The target was a SnoaL-like domain-containing protein from leotiomyceta: MDTESVMKQLQAMEAKIEKLTAEADVRKLQHIYGYYLDKCLYKEVVDLFSDSPDAYVQFLNGRFRGKDSIRRLFIDRWSNYFVGGRNGPIHGWLLDHFIGQDVVDFQPGTNTAKYRGRTLMSAGTHKTLNPEYPGGQRQWWEGGVYENEYIKEDGVWKIFRLRYHPFWHGSVEKGWQDADKFVPLFKETYPANPQGPDELWDGGDLWPDTRVVPFHYVHPVTGRQVADEDLQAPKWREPASSAPPARVIDDWTA

The starting binder was a 120-residue nanobody: EVQLVESGGGVVQPGGSLRLSCAASGFIIRRDVMYWYRQAAGIERELIARIDFDGSTNYVDSVKGRFTISRDNSENTMYLQMNSLRAEDTGLYYCAKVDNKPFDPDKIIWGQGTLVTVSS

A model of the two together, with the target as the first chain:
Amino acid sequence: MDTESVMKQLQAMEAKIEKLTAEADVRKLQHIYGYYLDKCLYKEVVDLFSDSPDAYVQFLNGRFRGKDSIRRLFIDRWSNYFVGGRNGPIHGWLLDHFIGQDVVDFQPGTNTAKYRGRTLMSAGTHKTLNPEYPGGQRQWWEGGVYENEYIKEDGVWKIFRLRYHPFWHGSVEKGWQDADKFVPLFKETYPANPQGPDELWDGGDLWPDTRVVPFHYVHPVTGRQVADEDLQAPKWREPASSAPPARVIDDWTA
Amino acid sequence: EVQLVESGGGVVQPGGSLRLSCAASGFIIRRDVMYWYRQAAGIERELIARIDFDGSTNYVDSVKGRFTISRDNSENTMYLQMNSLRAEDTGLYYCAKVDNKPFDPDKIIWGQGTLVTVSS
């Protein structure tokens, strides 16, 4: 084996190591985000994000673009709402995000990575919570999907775009079967809503419409993308004045 | 019941000063982010000033250096000191807060407004 062949093999091995370590680091970063988020350590959460003006958080139907806007979501809105403006937990408030089942993709020689993951979240209040806090006496749970981007700046991985899509949301007693939509959408942007997003984004509800969040990756066996028409469930009910919906759901057979 | 009541508006000449007050009831002003908005005739409401839990302030560029937001936590009252007033500052001034009730990201509690007229 000549020197040129050995050097090509070493370069290929270095690219594989770069890919594996970047993907491990990004996975760790997203799990660390969850641990800070659950304890309302919102200053620590915000510090995980890039200072790039192109960084954003997507929450509900809104995007919070740039570090000042990202602080507006986590600190002005969520710290105020959950913990009365402090950084850190309060007695009797529960946020508990299990984050994982992640798919991470990094191309060697670049500085960005893409991530798909899931969360199962339990939330609510203990009966001894100070009633001045807005959470009330509630127990709910939620499933959600991330499709995120990360950027490496000066050797440090940071969150670049955090796209959270709540999938289903329901009280513990009623679950997803009987739950009404619990979280209303943003209607106005900043500054008309002083804690609102910079832009509205309407991806539609994921539940009960069962819309599929698009994948950042192609099918790992075939190399093909999922067809756009397969990312949305067929309409169960048509907009009709009085007729009950009729739908044959079983139009795929093995 | 959460309420916000503005006062202190009036007629002033250009270059004059006014101090607006926002009396809060039904919540503790120290635990909230508070805002001042204004609305000129035929124009949408404009956010002009913000004060955070720790007293940090932010202003829109058109009022920086002329307006000062503050609060007195013992009186549960927020203020807007307006100096070097200009004709374009004429409008209805509102204090506001975001409703802390769960799961309504767009709910804002407004006062009734106080009128400021800057005219010669």
């Amino acid at each position: 084996m000549d020197t040129e062949s050995v050097m090509k093999q070493l370069q290929a091995m270095e690219a594989k190591i770069e890919k594996l370590t970047a993907e491990a680091d990004v996975r760790k970063l997203q799990h660390i985000y969850g641990y800070y988020l659950d304890k309302c350590l919102y200053k620590e959460v915000v510090d995980l994000f890039s200072d790039s003006p192109d960084a954003y958080v997507q929450f509900l139907n809104g995007r919070f673009r740039g570090k000042d806007s990202i602080r507006r979501l986590f600190i002005d809105r969520w710290s105020n709402y959950f913990v009365g403006g402090r950084n850190g937990p309060i007695h009797g408030w529960l946020l508990d995000h299990f984050i994982g089942q992640d798919v991470v993709d990094f191309q060697p020689g670049t500085n960005t990575a893409k991530y798909r993951g899931r969360t199962l979240m339990s939330a609510g209040t203990h009966k001894t919570l100070n009633p001045e806090y807005p959470g009330g006496q509630r127990q709910w749970w939620e499933g959600g999907v991330y499709e995120n981007e990360y950027i490496k700046e000066d050797g440090v991985w940071k969150i670049f775009r955090l796209r959270y899509h709540p999938f289903w949301h329901g009280s513990v007693e009623k679950g997803w079967q009987d739950a009404d939509k619990f979280v209303p959408l943003f209607k106005e942007t900043y500054p008309a809503n002083p804690q609102g997003p910079d832009e509205l984004w309407d991806g539609g509800d994921l539940w009960p419409d069962t819309r599929v969040v698009p994948f950042h990756y192609v099918h790992p066996v075939t190399g093909r993308q999922v067809a756009d028409e397969d990312l949305q469930a067929p309409k169960w009910r048509e907009p009709a004045s009085s007729a009950p919906p009729a739908r044959v759901i079983d139009d795929w057979t093995a | 019941e959460v309420q916000l009541v503005e006062s202190g508006g009036g007629v002033v000449q250009p270059g004059g000063s006014l101090r607006l007050s926002c009396a809060a009831s039904g919540f503790i002003i120290r635990r909230d982010v508070m805002y001042w908005y204004r609305q000129a005739a035929g124009i949408e409401r404009e956010l002009i000033a913000r004060i955070d839990f720790d007293g940090s302030t932010n202003y829109v560029d058109s009022v920086k250096g002329r307006f000062t937001i503050s609060r007195d936590n013992s009186e549960n009252t927020m203020y807007l000191q307006m100096n070097s007033l200009r004709a374009e500052d004429t409008g209805l001034y509102y204090c506001a807060k975001v409703d802390n009730k769960p799961f309504d990201p767009d709910k804002i509690i407004w006062g009734q407004g106080t009128l400021v007229t800057v005219s010669s």

The site combined a helical stretch of the target, including D76, R77, N80 and Y81, with a loop running from F182 to Q195. The binder's CDR1 and CDR2 met the helix, its framework residues Y37 and L47 lay against the loop, and its CDR3 spanned both. Numbering is sequential along each chain rather than by an antibody scheme.

All structures and binding changes were computed, and none was measured in the lab. Each design was built on and compared with the best one so far, called the template.

Introducing K101L into the binder left its predicted affinity about the same. The CDR3 lysine only grazed target Y81, as did the leucine. Binder N100 gained packing against that tyrosine, but to no clear benefit, and the starting design remained the template.

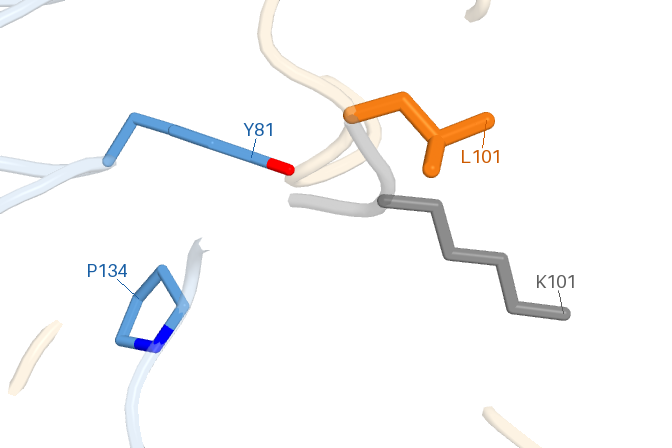
K101L beside target Y81 and P134, with the old side chain gray, the new one orange and target residues blue. These views use one predicted model apiece and draw its polar contacts as dashes; only those that persist from model to model count as bonds in the text.

N100T was expected to strengthen the complex. In CDR3, the asparagine had hydrogen-bonded to target N80, whereas threonine packed against target Y81. Threonine's methyl group may have suited the aromatic ring well enough to outweigh the lost bond. N100T entered the template.

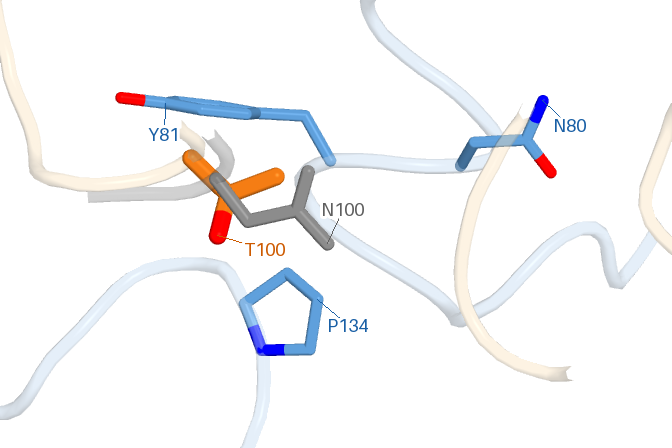
N100T with target N80, Y81 and P134.

The V98N variant was predicted to bind much more weakly. This CDR3 valine had rested on target P194 and Q195, and with asparagine the binder could not be placed reliably. A polar amide was probably a poor match for the nonpolar proline ring, and valine stayed.

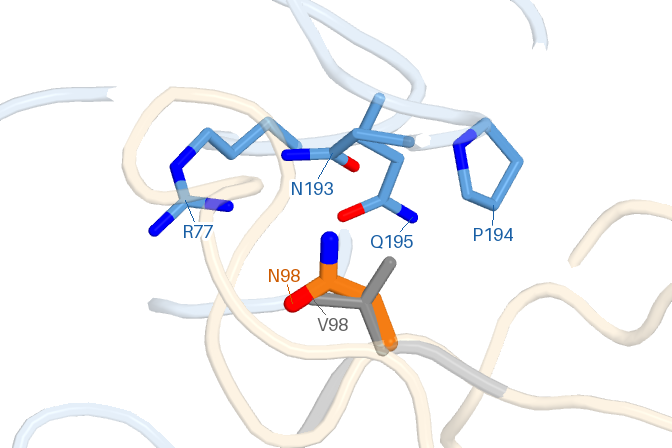
V98N laid onto the template's pose, with target R77, N193, P194 and Q195.

In mutant F103R, modelled binding was greatly diminished. In the template, this CDR3 phenylalanine lay against target R138, H169 and V183, while the variant had no dependable binding mode. Losing the ring and bringing a positive charge near target R138 could both have contributed. The substitution was dropped.

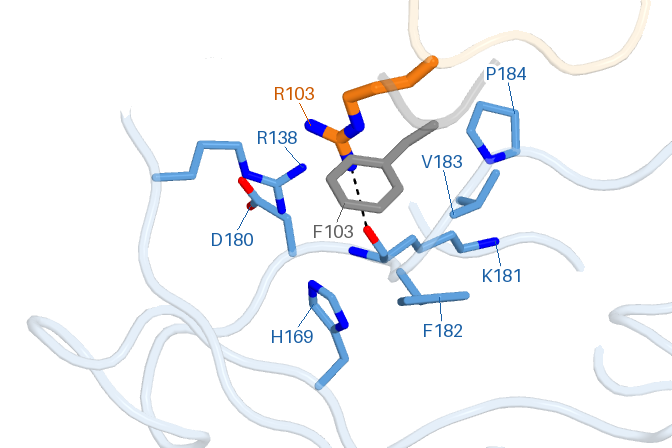
F103R among target residues including R138, H169, F182 and V183.

For K101D, the computed interface was far worse, and lysine was retained. Its glancing contact with target Y81 did not explain the loss, and the variant gave no trustworthy structure to inspect. Since leucine had been tolerated, the trouble probably came from aspartate itself, perhaps its negative charge, rather than from removing lysine.

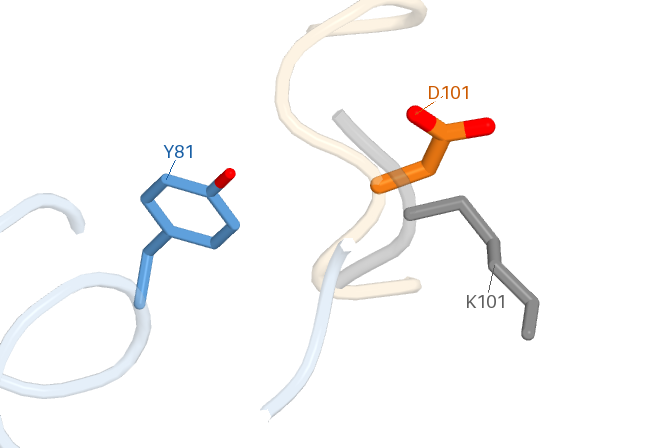
K101D next to target Y81.

Introducing V33T+Y35V into CDR1 sharply decreased predicted affinity. Binder V33 had packed against target D76, while binder Y35 lay on target P194 and hydrogen-bonded to Q195. The variant's placement was uncertain. Valine has neither the reach nor the hydroxyl of tyrosine, but the paired change could not show which substitution was responsible. Neither was kept.

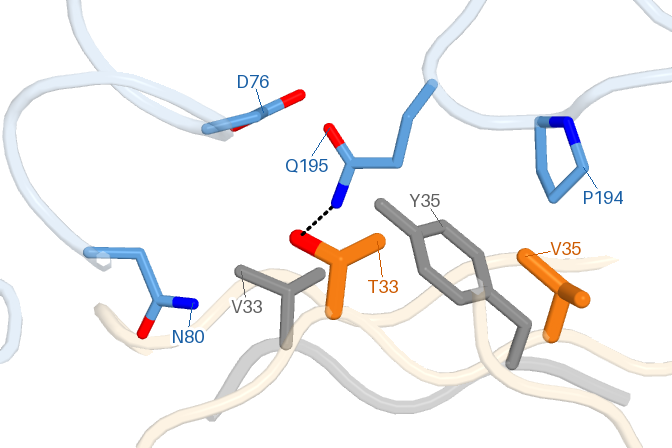
V33T+Y35V with target D76, N80, P194 and Q195.

Y35T alone was expected to weaken the complex severely, and it too was discarded. No reliable arrangement emerged once the tyrosine's contacts with target P194 and Q195 were removed. Threonine still carries a hydroxyl, so both replacements at this position suggested a need for the long aromatic side chain, which can cover the proline while reaching the glutamine.

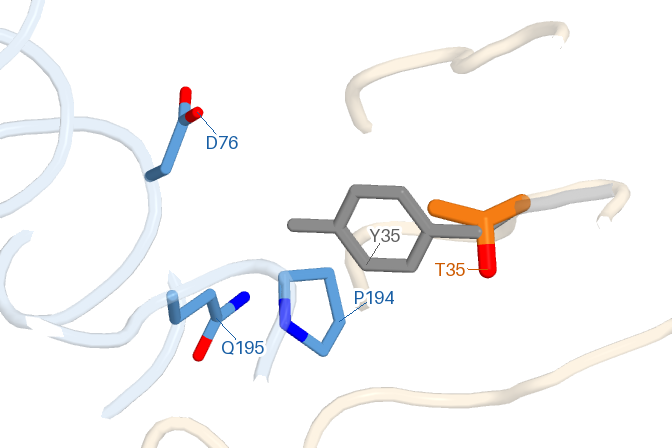
Y35T laid onto the template's pose, with target D76, P194 and Q195.

All told, the I108Q variant bound much more weakly in the prediction. The CDR3 isoleucine had leaned on target N193 and P194, and glutamine left the binder without a well-defined position. As with V98N, an amide seemed unable to replace hydrocarbon beside the proline. The template kept isoleucine.

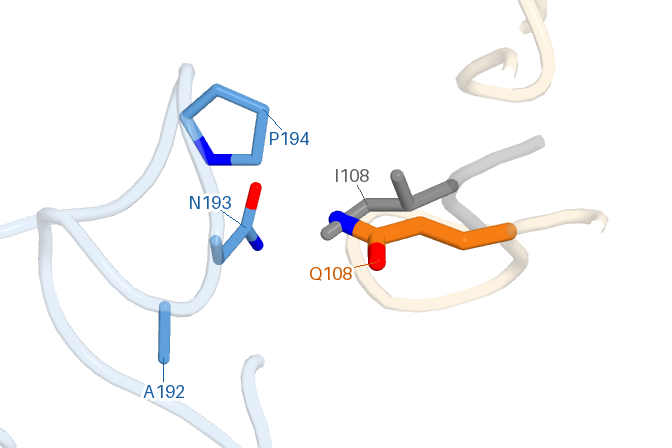
I108Q beside target A192, N193 and P194.

In mutant P102T, predicted binding was enhanced. The CDR3 proline had only brushed target Y81 and R138, whereas threonine formed a backbone hydrogen bond with Y81. Replacing proline frees the backbone and restores its amide hydrogen, either of which might have allowed the bond. P102T joined N100T in the template.

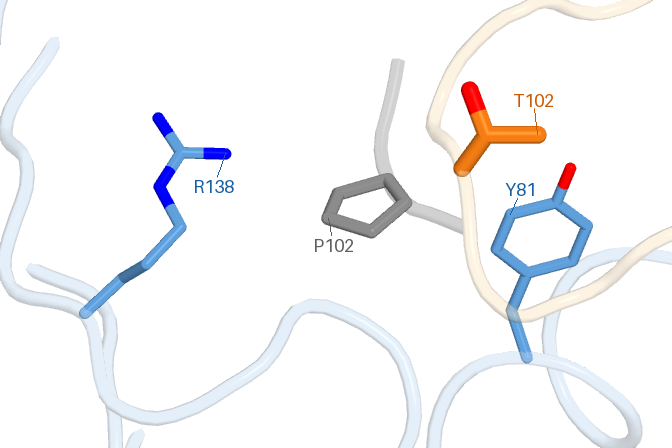
P102T with target Y81 and R138.

For D106F, the modelled interface was much poorer. This CDR3 aspartate had packed along target F186, K187 and E188, hydrogen-bonding to the backbone of the latter two and to N193. The variant could not be positioned with confidence. A carboxylate readily accepts hydrogen bonds from backbone amides and a phenyl ring does not, which likely explained the loss. Aspartate stayed.

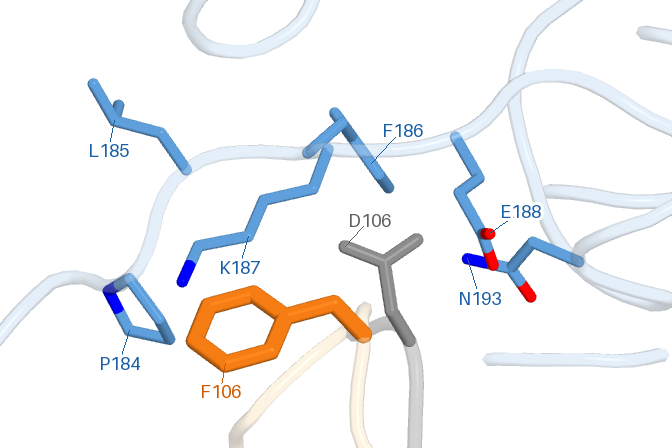
D106F against the target loop, including F186, K187, E188 and N193.

Introducing P105V greatly decreased predicted affinity. The CDR3 proline had nestled against target P184, L185 and F186. Valine touched target L60 and F186 and kept the backbone hydrogen bond to N193, but binder D106 lost its packing against target E188. The rigid ring may have both fitted the target loop and positioned its neighbour. Proline was retained.

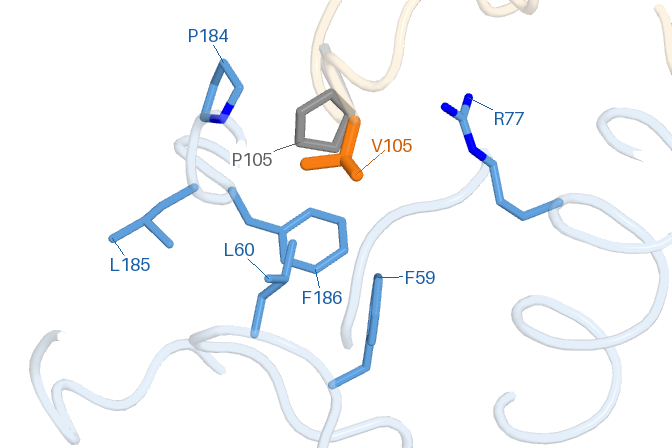
P105V among target residues including L60, P184, L185 and F186.

D32N was expected to strengthen the complex, although this CDR1 position traded a hydrogen bond with target N80 for a marginal contact. The gains appeared elsewhere: binder R31 formed a salt bridge with target E132, binder V33 made a backbone hydrogen bond with target N80, and binder P105 reached target L60. Binder D52 also no longer sat close to the like-charged target D76. Removing a negative charge may have let the binder settle better against these acidic residues, and D32N was carried forward.

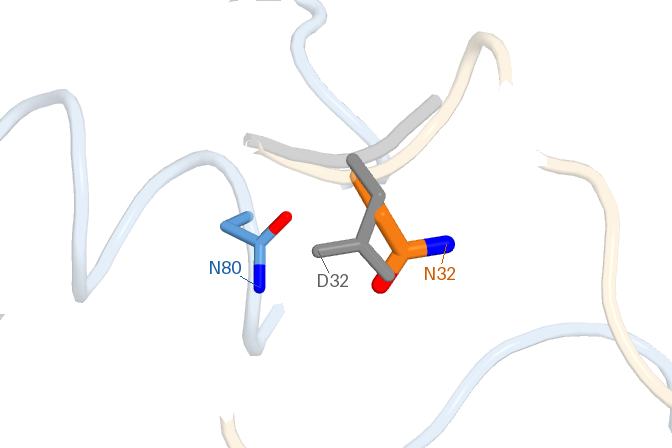
D32N beside target N80.

The D54E+F103W variant was predicted to bind more strongly. In CDR2, D54 had made no consistent contact, whereas the longer glutamate formed a salt bridge with target K43. In CDR3, F103 had by then been resting on target Y81 and W140, and tryptophan instead met F82, W140 and F182. Binder V98 lost its contact with target P194. The charge pair, the broader aromatic surface or both could have supplied the gain, and the substitutions entered the template together.

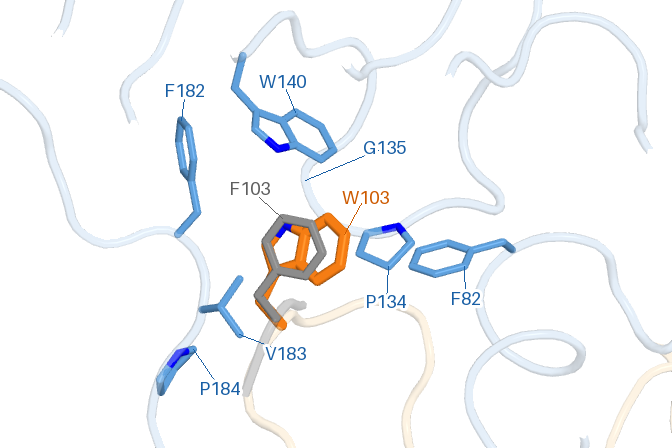
F103W among target residues including F82, W140 and F182.

In mutant Y35M+V98S, computed binding was sharply diminished. Binder Y35 had engaged target P194 and Q195, and binder V98 had packed against target Y81 and Q195. No dependable complex was obtained for the variant. Loss of aromatic and nonpolar packing would fit the earlier results at both positions, though the two effects could not be separated. The template was unchanged.

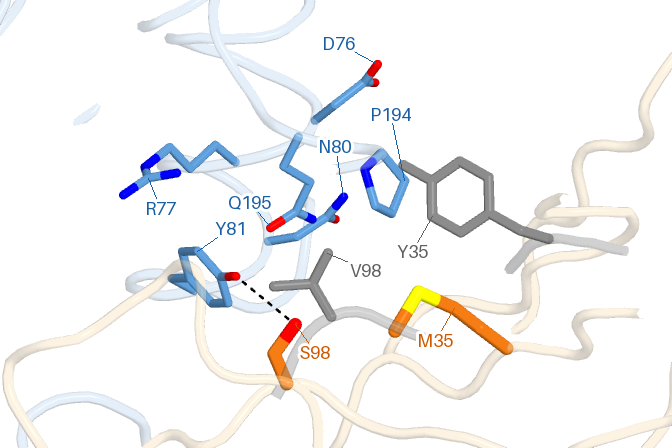
Y35M+V98S with target residues including Y81, P194 and Q195.

For V33H+D106K, the predicted interface was far worse, and the pair was set aside. Binder V33 had contacted target D76 and N80, while binder D106 held its hydrogen bonds to target K187, E188 and N193. The variant's own contacts were too uncertain to read. Lysine, like phenylalanine, cannot accept hydrogen bonds as aspartate does, but the bulkier histidine may also have crowded the target helix.

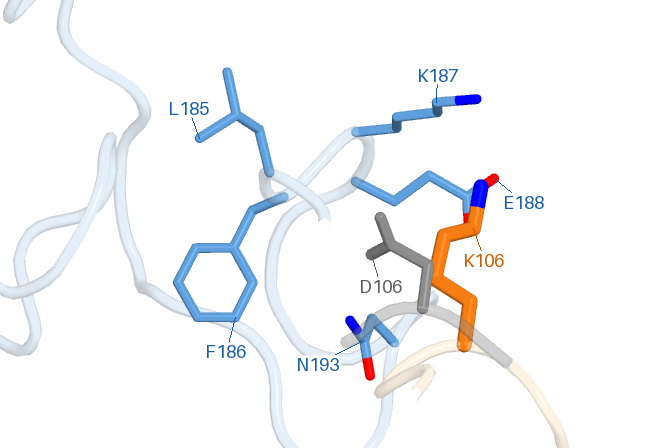
D106K with target L185, F186, K187, E188 and N193.

The best design overall carried D32N+D54E+N100T+P102T+F103W. It had a confidently modelled interface and was predicted to bind far better than the start.

Its sequence was: EVQLVESGGGVVQPGGSLRLSCAASGFIIRRNVMYWYRQAAGIERELIARIDFEGSTNYVDSVKGRFTISRDNSENTMYLQMNSLRAEDTGLYYCAKVDTKTWDPDKIIWGQGTLVTVSS

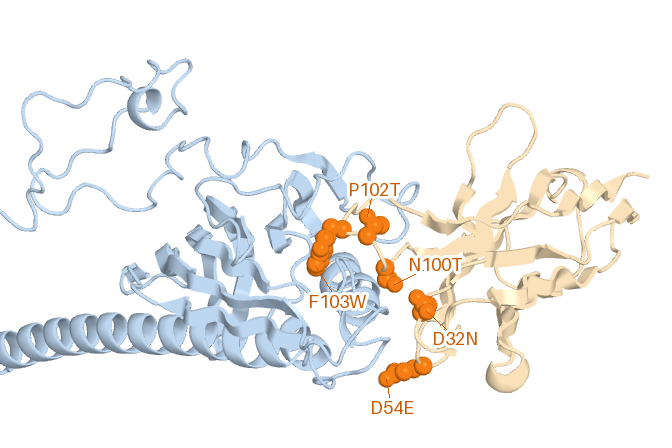
The whole final complex, with the target pale blue, the binder pale orange and the side chains that differ from the start as orange spheres.

Along the target loop, the predictions favored a binder with tyrosine at 35 and nonpolar branched side chains at 98 and 108, gathered around target P194 and Q195. They also favored proline at binder position 105, against target P184 to F186, and aspartate at 106, bonded to the loop's backbone. Near the helix, they preferred threonine at binder positions 100 and 102, beside target Y81, and neutral asparagine at 32. Glutamate at binder position 54, facing target K43, and tryptophan at 103, among the target's aromatic residues, were favored as a pair.

The predictions argued against shortening binder Y35, placing amides at 98 or 108, or introducing aspartate at 101 or arginine at 103. They likewise disfavored giving up the ring of binder P105 or the carboxylate of binder D106.